# Nanobody substitutions at the interface with a HicB-like antitoxin

The target was the HicB-like antitoxin of toxin-antitoxin system domain-containing protein, from bacteria.

Target sequence: MKDVNYYDALPWEVQIERDLRKDGSIYYVARHPEFGPVSGPIGTGSTPEEALVELREARRSLIRVLLERGDSIPDPRPVKAAVS

Starting nanobody, numbered sequentially along the chain: QVQLQESGGGLVQAGGSLRLSCAASGRTLIIRTIGWFRQAPGKEREFVATITWFTGRTYYTDSVKGRFTISRDNAKNTVYLQMNSLKPDDTAVYYCAAGVGRPDPTTDESDYQYWGQGTQVTVSS

Computed backbone of the complex, before any changes:
Amino acid sequence: MKDVNYYDALPWEVQIERDLRKDGSIYYVARHPEFGPVSGPIGTGSTPEEALVELREARRSLIRVLLERGDSIPDPRPVKAAVS
Amino acid sequence: QVQLQESGGGLVQAGGSLRLSCAASGRTLIIRTIGWFRQAPGKEREFVATITWFTGRTYYTDSVKGRFTISRDNAKNTVYLQMNSLKPDDTAVYYCAAGVGRPDPTTDESDYQYWGQGTQVTVSS
């Protein structure tokens, strides 16, 4: 059975961007693009490392919800051609 | 598109407690934060509390710290505001709101795109 730990261990791509809060301070936003443009997990933090920690927490929580609903979960692994 | 519906308001004596619920429906996977705001008669609407949808980080306005607790249940698409030690100054219409644009929690109501219709809380002395 595929569970949260199975999906959490997949090779998700990470995108990190530097952005500004409304007060002008710098923070970092981390995402996994495989979830699509609007529904993916997001982590934030004052450093890239903090954003990555939060991203993993968000990813695990989102996967848990998707599994409970029976919704599809993206597969970040390459299509069969990448295996050969 | 997200729809929000508040419930749990009512009349309570000072020192009492109420628990508000905010049920989300529609495209709930786009929600980043849920916030509670309140508006007393003749006053501007003000921030009360916010929680990040998937990670559960919370922020409170100073006047409610230690008395109010915000929580969420992602499986039920619901956010709760537990209000203890209520004071007459807490009397207001309470609104829940969903933010989908900014990834960080915010106290600014202009960062929340979807709003419930509000639920009245009245605290008598």

All structures were computer models, and the binding outcomes drawn from them were predictions rather than measurements.

## The base of CDR3 and the target's helical face

Predicted binding by the G99N variant far surpassed that of the starting design. Neither glycine nor asparagine at this CDR3 position made a steady contact with the target. Elsewhere, binder Asp111 settled against target Lys22, while binder Pro103 drew away from target Tyr27. These shifts did not explain so large a gain, although replacing a flexible glycine may have steadied the loop. The variant became the template, the best design so far and the basis for further substitutions.

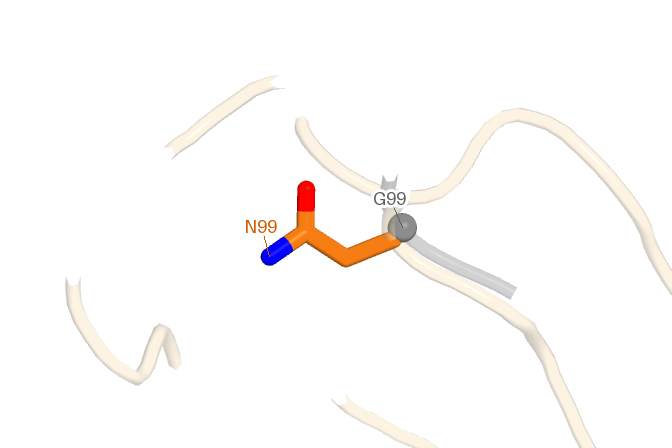
G99N, with the old side chain in gray and the new in orange; target residues, blue in the close-ups, are too distant to appear here. These views use one predicted model apiece and draw its polar contacts as dashes; only those that persist from model to model count as bonds in the text.

With F54V, binding was expected to decrease sharply relative to the template. In CDR2, Phe54 had rested against target Ala58, Ser61 and Leu62, and its backbone had formed a hydrogen bond to Ser61. Valine reached only Ala58. The short, branched side chain apparently could not cover the helical surface that the aromatic ring had spanned, and Phe54 was retained.

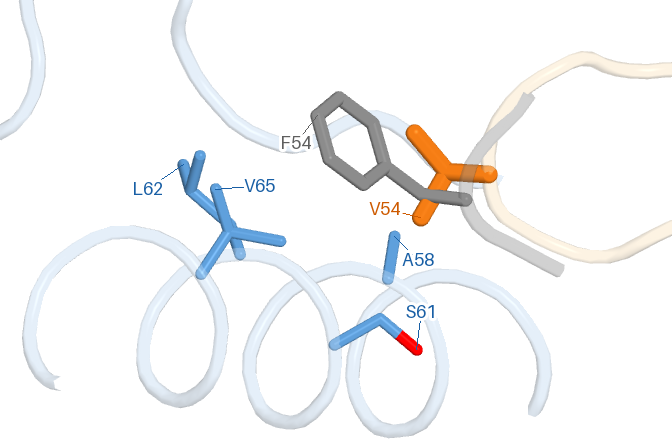
F54V beside target Ala58, Ser61, Leu62 and Val65.

For the L29F variant, binding probably deteriorated greatly. Leu29 of CDR1 had lain against target Leu62 and Arg69, whereas phenylalanine met the loop residue Ser39 instead. Binder Phe54 also lost its packing with target Ser61. The ring seemed to fit poorly where leucine had sat, so the substitution was dropped.

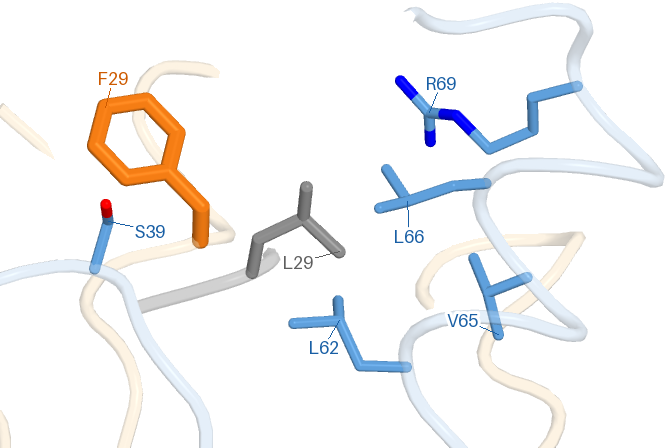
L29F among target Ser39, Leu62, Val65, Leu66 and Arg69.

## The target's loops

Modeled binding by the R102Y+D111N variant trailed far behind that of the template. In CDR3, Arg102 had donated a hydrogen bond to the backbone of target Leu20, and Asp111 had formed a salt bridge with target Lys22. Tyrosine only grazed target Ile42, asparagine found no steady partner, and binder Asp104 lost its hydrogen bond to target Tyr27. Removing the charge pair was a plausible cost, but the effects of the two substitutions could not be separated. Neither was kept.

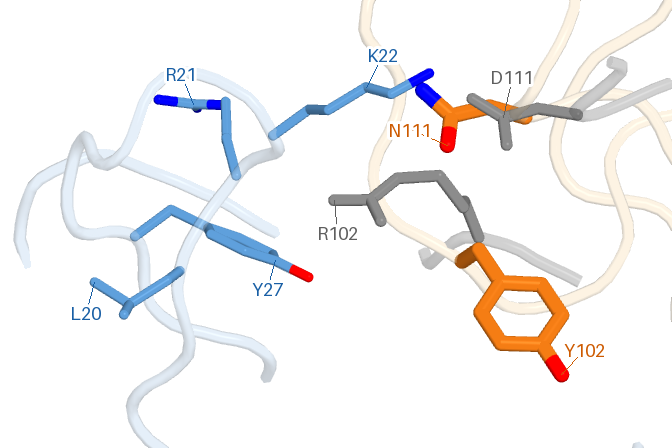
R102Y+D111N near target Leu20, Arg21, Lys22 and Tyr27.

Once R32L was introduced, binding was expected to fall below that of the template. Arg32 of CDR1 had touched target Ile42 and donated hydrogen bonds to the backbone of target Val38 and Gly40. Leucine preserved only the Ile42 contact. Binder Leu29 and Phe54 made new contacts around target Gly40, but these apparently did not compensate. Arginine, whose guanidinium group suits exposed backbone carbonyls, stayed in place.

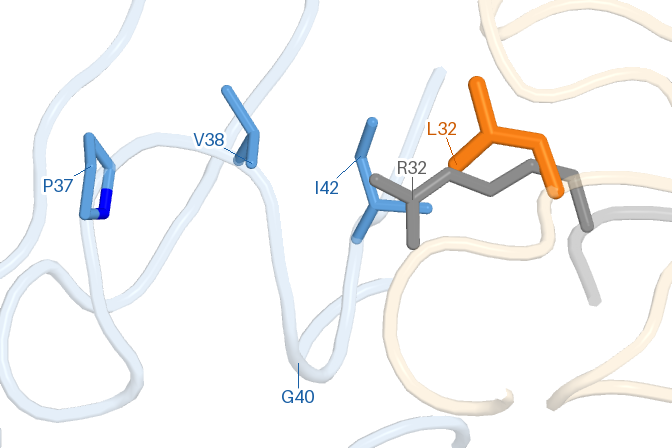
R32L beside target Pro37, Val38, Gly40 and Ile42.

## Around target Glu54 and Tyr27

For the T52R variant, binding probably remained about the same. Thr52 of CDR2 had scarcely reached target Glu54, and arginine formed a salt bridge with it. However, binder Arg57 lost its own salt bridge to the same glutamate. One charge pair seemed simply to have replaced another, and the template was unchanged.

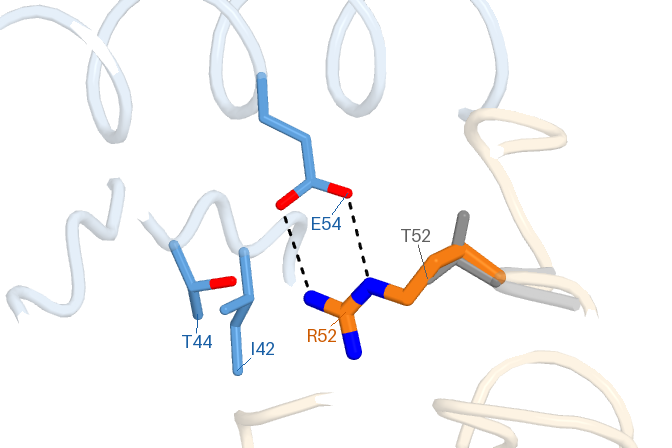
T52R near target Ile42, Thr44 and Glu54.

Predicted binding by the L29I+D104K variant fell far short of that of the template. Binder Leu29 had contacted target Leu62 and Arg69, while Asp104 in CDR3 had leaned on target Tyr27 and formed a hydrogen bond with it. The variant could not be placed reliably on the target, so its contacts could not be interpreted. Either the altered branching or the reversed charge might have been responsible, and both were discarded.

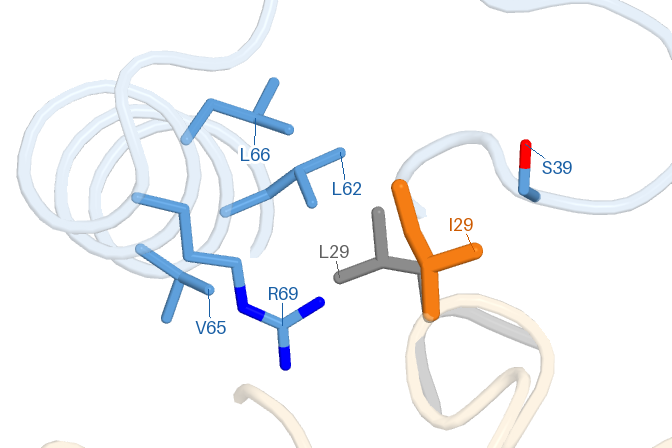
L29I, with the variant laid onto the earlier design's pose, near target Ser39, Leu62, Val65, Leu66 and Arg69.

With D104N, binding was expected to decrease relative to the template. Asparagine still lay against target Tyr27 but lost the hydrogen bond, and binder Asp111 packed less closely with target Lys22. Because the amide is nearly the same size as aspartate, the result suggested that the charged carboxylate mattered more than shape alone. Asp104 was retained.

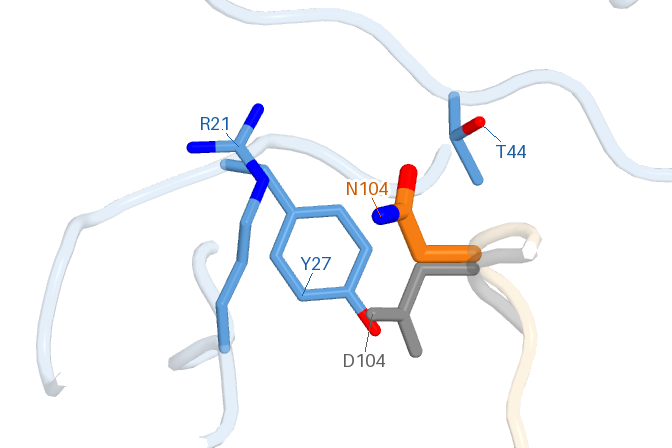
D104N beside target Arg21, Tyr27 and Thr44.

For the T52K+P105I variant, binding probably improved. Where binder Thr52 had only brushed target Glu54, lysine lay along it, formed a salt bridge with it and donated a hydrogen bond to target Thr44. In CDR3, Pro105 had lightly touched Thr44, and isoleucine made no steady contact. The loop's other contacts shifted: binder Asp104 moved its hydrogen bond from target Tyr27 to Thr44, and binder Arg102 traded the backbone of target Leu20 for contact with Lys22. The lysine offered the more visible explanation, but removing proline could also have helped the loop settle. Both substitutions entered the template.

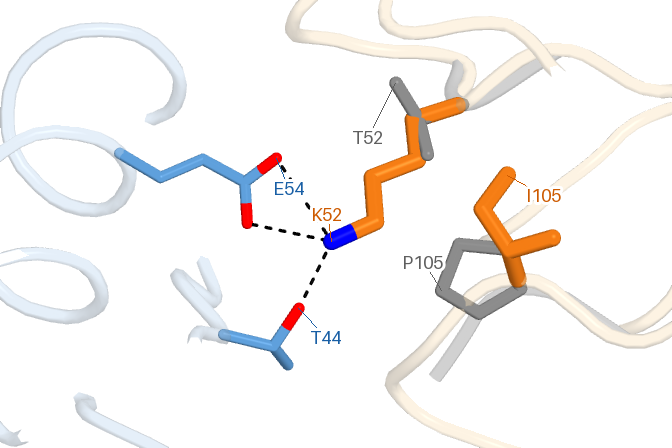
T52K+P105I near target Thr44 and Glu54.

Computed binding by the K52Y variant lagged far behind that of the new template. Tyrosine kept none of the lysine's interactions with target Thr44 and Glu54, and nearby binder Thr55 also lost its hold on Glu54. A bulky, neutral ring was apparently a poor replacement for a flexible, positive side chain beside this acid. Lys52 was kept.

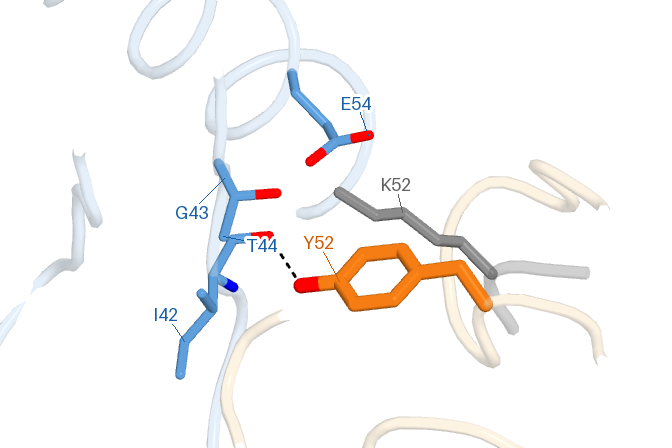
K52Y beside target Ile42, Gly43, Thr44 and Glu54.

Once K52N+F54M was introduced, binding was expected to drop steeply, and modeling gave no dependable arrangement of the complex. Asparagine lacked the charge and reach with which binder Lys52 had engaged target Glu54 and Thr44. Methionine lacked the ring that binder Phe54 had laid across target Ala58, Ser61 and Leu62. Either loss could have contributed, and the pair was set aside.

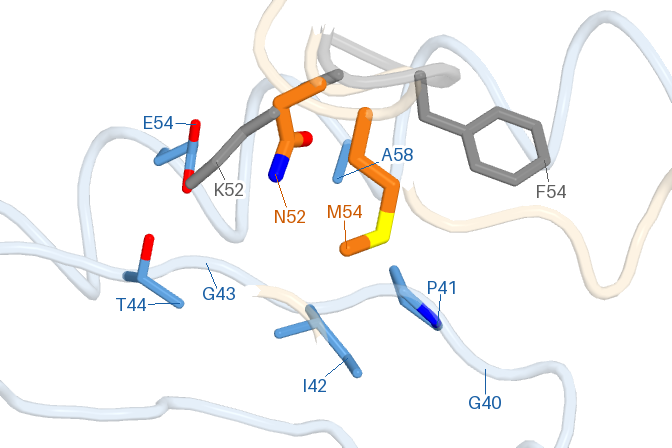
K52N+F54M, with the variant laid onto the earlier design's pose, near target Gly40, Ile42, Thr44, Glu54 and Ala58.

For the T55A variant, binding probably strengthened. Thr55 of CDR2 had formed a hydrogen bond with target Glu54 and touched Glu54, Glu57 and Ala58. Alanine gave up the hydrogen bond and the Glu57 contact. Meanwhile, binder Arg57 gained a hydrogen bond to target Thr44, and framework Arg72 gained one to target Ser61, although binder Arg32 and Arg57 each lost other interactions. The smaller side chain may have let the binder sit more comfortably against the helix. Ala55 joined the template.

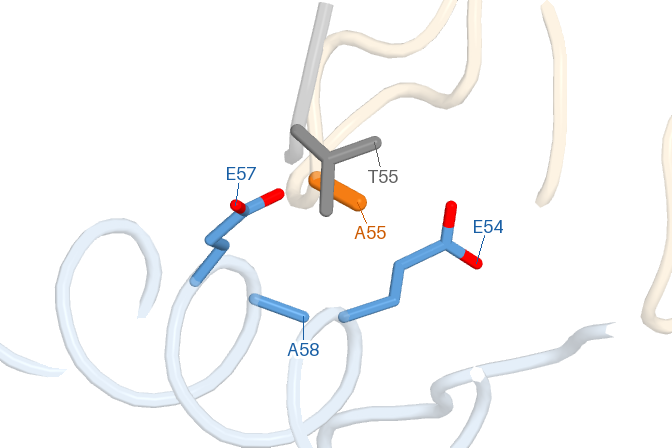
T55A against target Glu54, Glu57 and Ala58.

Predicted binding by the D104K variant was far weaker than that of the template. By this stage, binder Asp104 formed a salt bridge with target Arg21 and a hydrogen bond with Thr44 while resting against Tyr27. Lysine kept only the Tyr27 contact, and a new salt bridge between binder Arg102 and target Asp19 did not offset the loss. Together with D104N, this suggested that the site favored a negative charge, so aspartate remained.

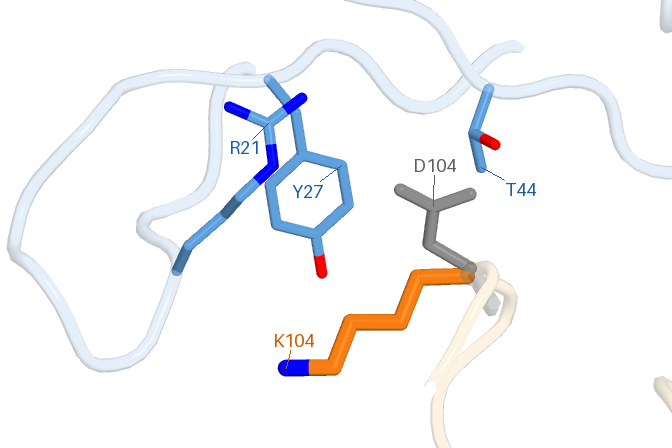
D104K beside target Arg21, Tyr27 and Thr44.

With A55R, binding was expected to decrease markedly. Arginine formed salt bridges with target Glu54 and Glu57, but it lost alanine's contact with target Ala58, and the hydrogen bond from binder Arg72 to target Ser61 disappeared. With alanine favored over both threonine and arginine, a close fit seemed to matter more here than complementary charge. Ala55 was retained.

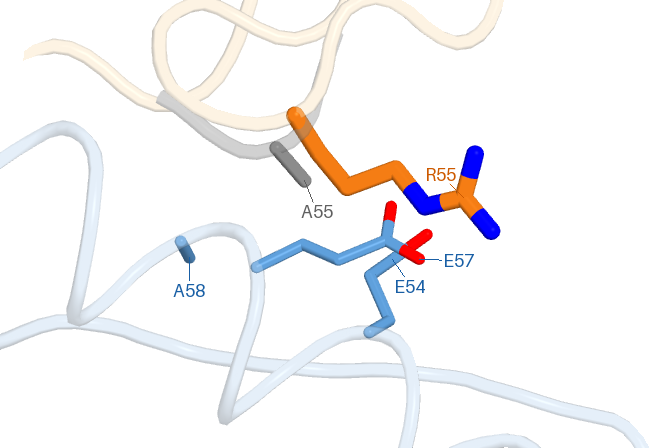
A55R against target Glu54, Glu57 and Ala58.

## CDR1 and CDR3 near target Ser39 and Lys22

For the L29R+P103T variant, binding probably deteriorated severely. In this template, binder Leu29 only skimmed target Ser39, Leu62, Val65, Leu66 and Arg69, and arginine instead formed a hydrogen bond with the Ser39 backbone. Pro103 of CDR3 had nestled against target Tyr27, Val29 and Ile42. Threonine kept the latter two contacts and formed a hydrogen bond with Tyr27. The new polar interactions may have been poor compensation for leucine's nonpolar surface or proline's rigidity, and neither substitution was carried forward.

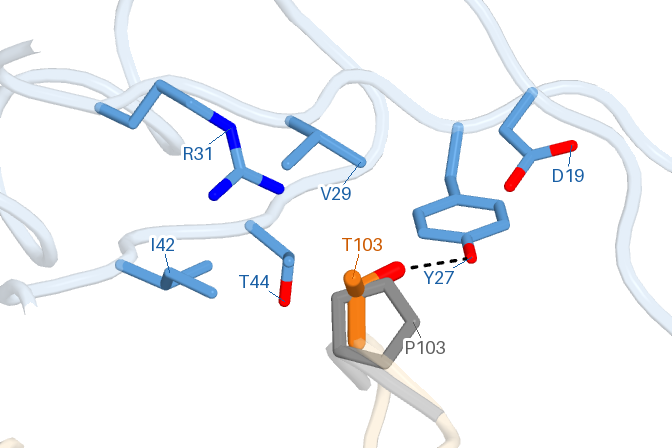
P103T among target Asp19, Tyr27, Val29, Arg31, Ile42 and Thr44.

Modeled binding by the L29T+K52D variant fell well below that of the template. Threonine exchanged leucine's light contacts for a hydrogen bond to target Ser39. Aspartate lost the lysine's bonds to target Thr44 and Glu54 and placed a negative charge close to that glutamate. Repulsion was a likely cause, though the change at binder position 29 could have shared the cost. Both were rejected.

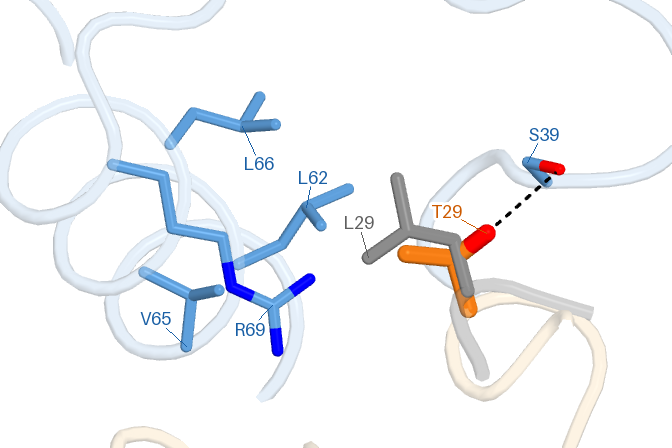
L29T near target Ser39, Leu62, Val65, Leu66 and Arg69.

Once R27L was introduced, binding was expected to stay level with the template. Arg27 of CDR1 had only glanced off target Val38, and leucine made no steady contact. The position appeared peripheral, and the template kept its arginine.

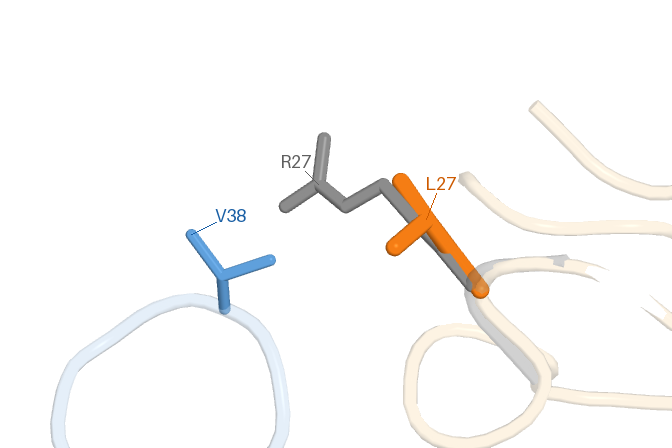
R27L near target Val38.

For the D108I variant, binding probably persisted with little change. Asp108 of CDR3 had formed a salt bridge with target Lys22, whereas isoleucine lay against that lysine and binder Arg102 lost contact with it. Nonpolar contact with the lysine's long side chain may have made up for the charge pair. The substitution was not adopted.

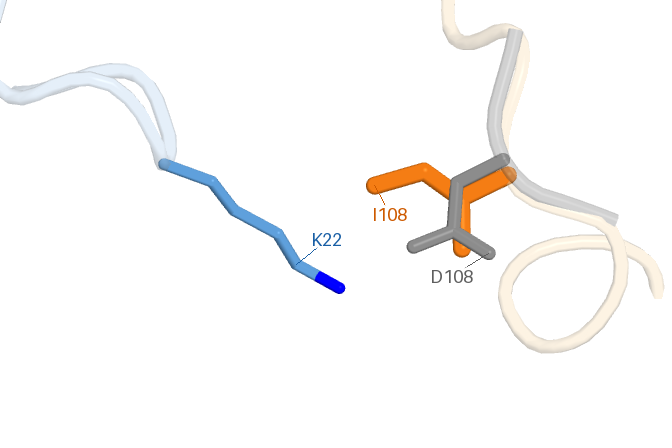
D108I beside target Lys22.

Predicted binding by the R102K variant resembled that of the template. Binder Arg102 had touched target Lys22, which also brought like charges together, and the replacement lysine had no steady partner. The lost contact and the relieved repulsion may have canceled, and the template stood.

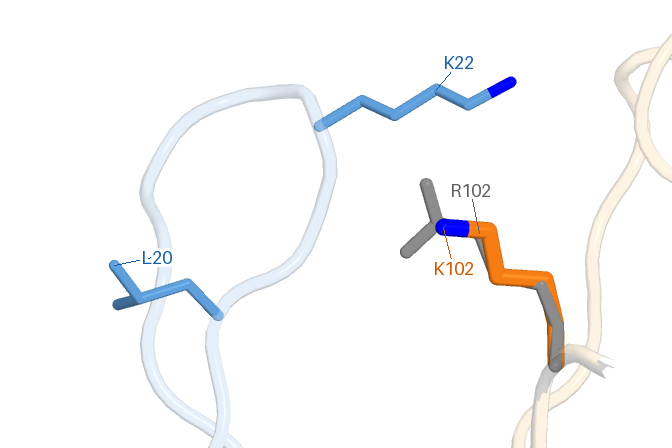
R102K near target Leu20 and Lys22.

## The interface as a whole

The best design overall carried G99N+T52K+T55A+P105I. Its complex was modeled with confidence, and it was predicted to bind far better than the starting nanobody.

Final sequence: QVQLQESGGGLVQAGGSLRLSCAASGRTLIIRTIGWFRQAPGKEREFVATIKWFAGRTYYTDSVKGRFTISRDNAKNTVYLQMNSLKPDDTAVYYCAANVGRPDITTDESDYQYWGQGTQVTVSS

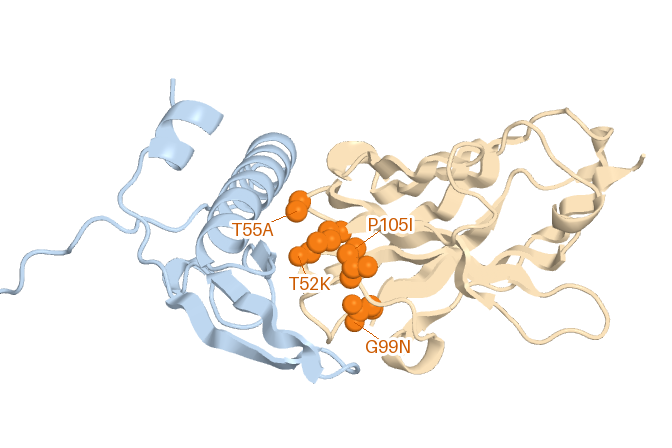
The final complex, with the target in pale blue, the binder in pale orange and the side chains that differ from the start as orange spheres.

Along the target's helix, the predictions favored an aromatic ring at binder position 54 to cover Ala58, Ser61 and Leu62, next to a small side chain at 55. They also favored lysine at 52, which joined binder Arg57 in engaging target Glu54 and Thr44. On the target's strands and loops, the preferred arrangement placed an acid at binder position 104 beside Arg21, Tyr27 and Thr44, and arginine at 32 against the backbone of Val38.

Asparagine was strongly favored over glycine at binder position 99 despite making no steady contact. Leu29 was preferred in every comparison, although only phenylalanine was tried there alone. Evidence for binder Pro103, Ile105 and Asp111 came only from paired substitutions, while positions 27, 102 and 108 each tolerated the single replacement tried.

The predictions argued against shrinking binder Phe54, putting a bulky residue at 55 or a ring at 29 or 52, stripping the polar group from 32, and neutralizing or reversing the charge at 104. A new salt bridge was not enough to improve predicted binding when it came at the expense of an existing bridge or a close fit.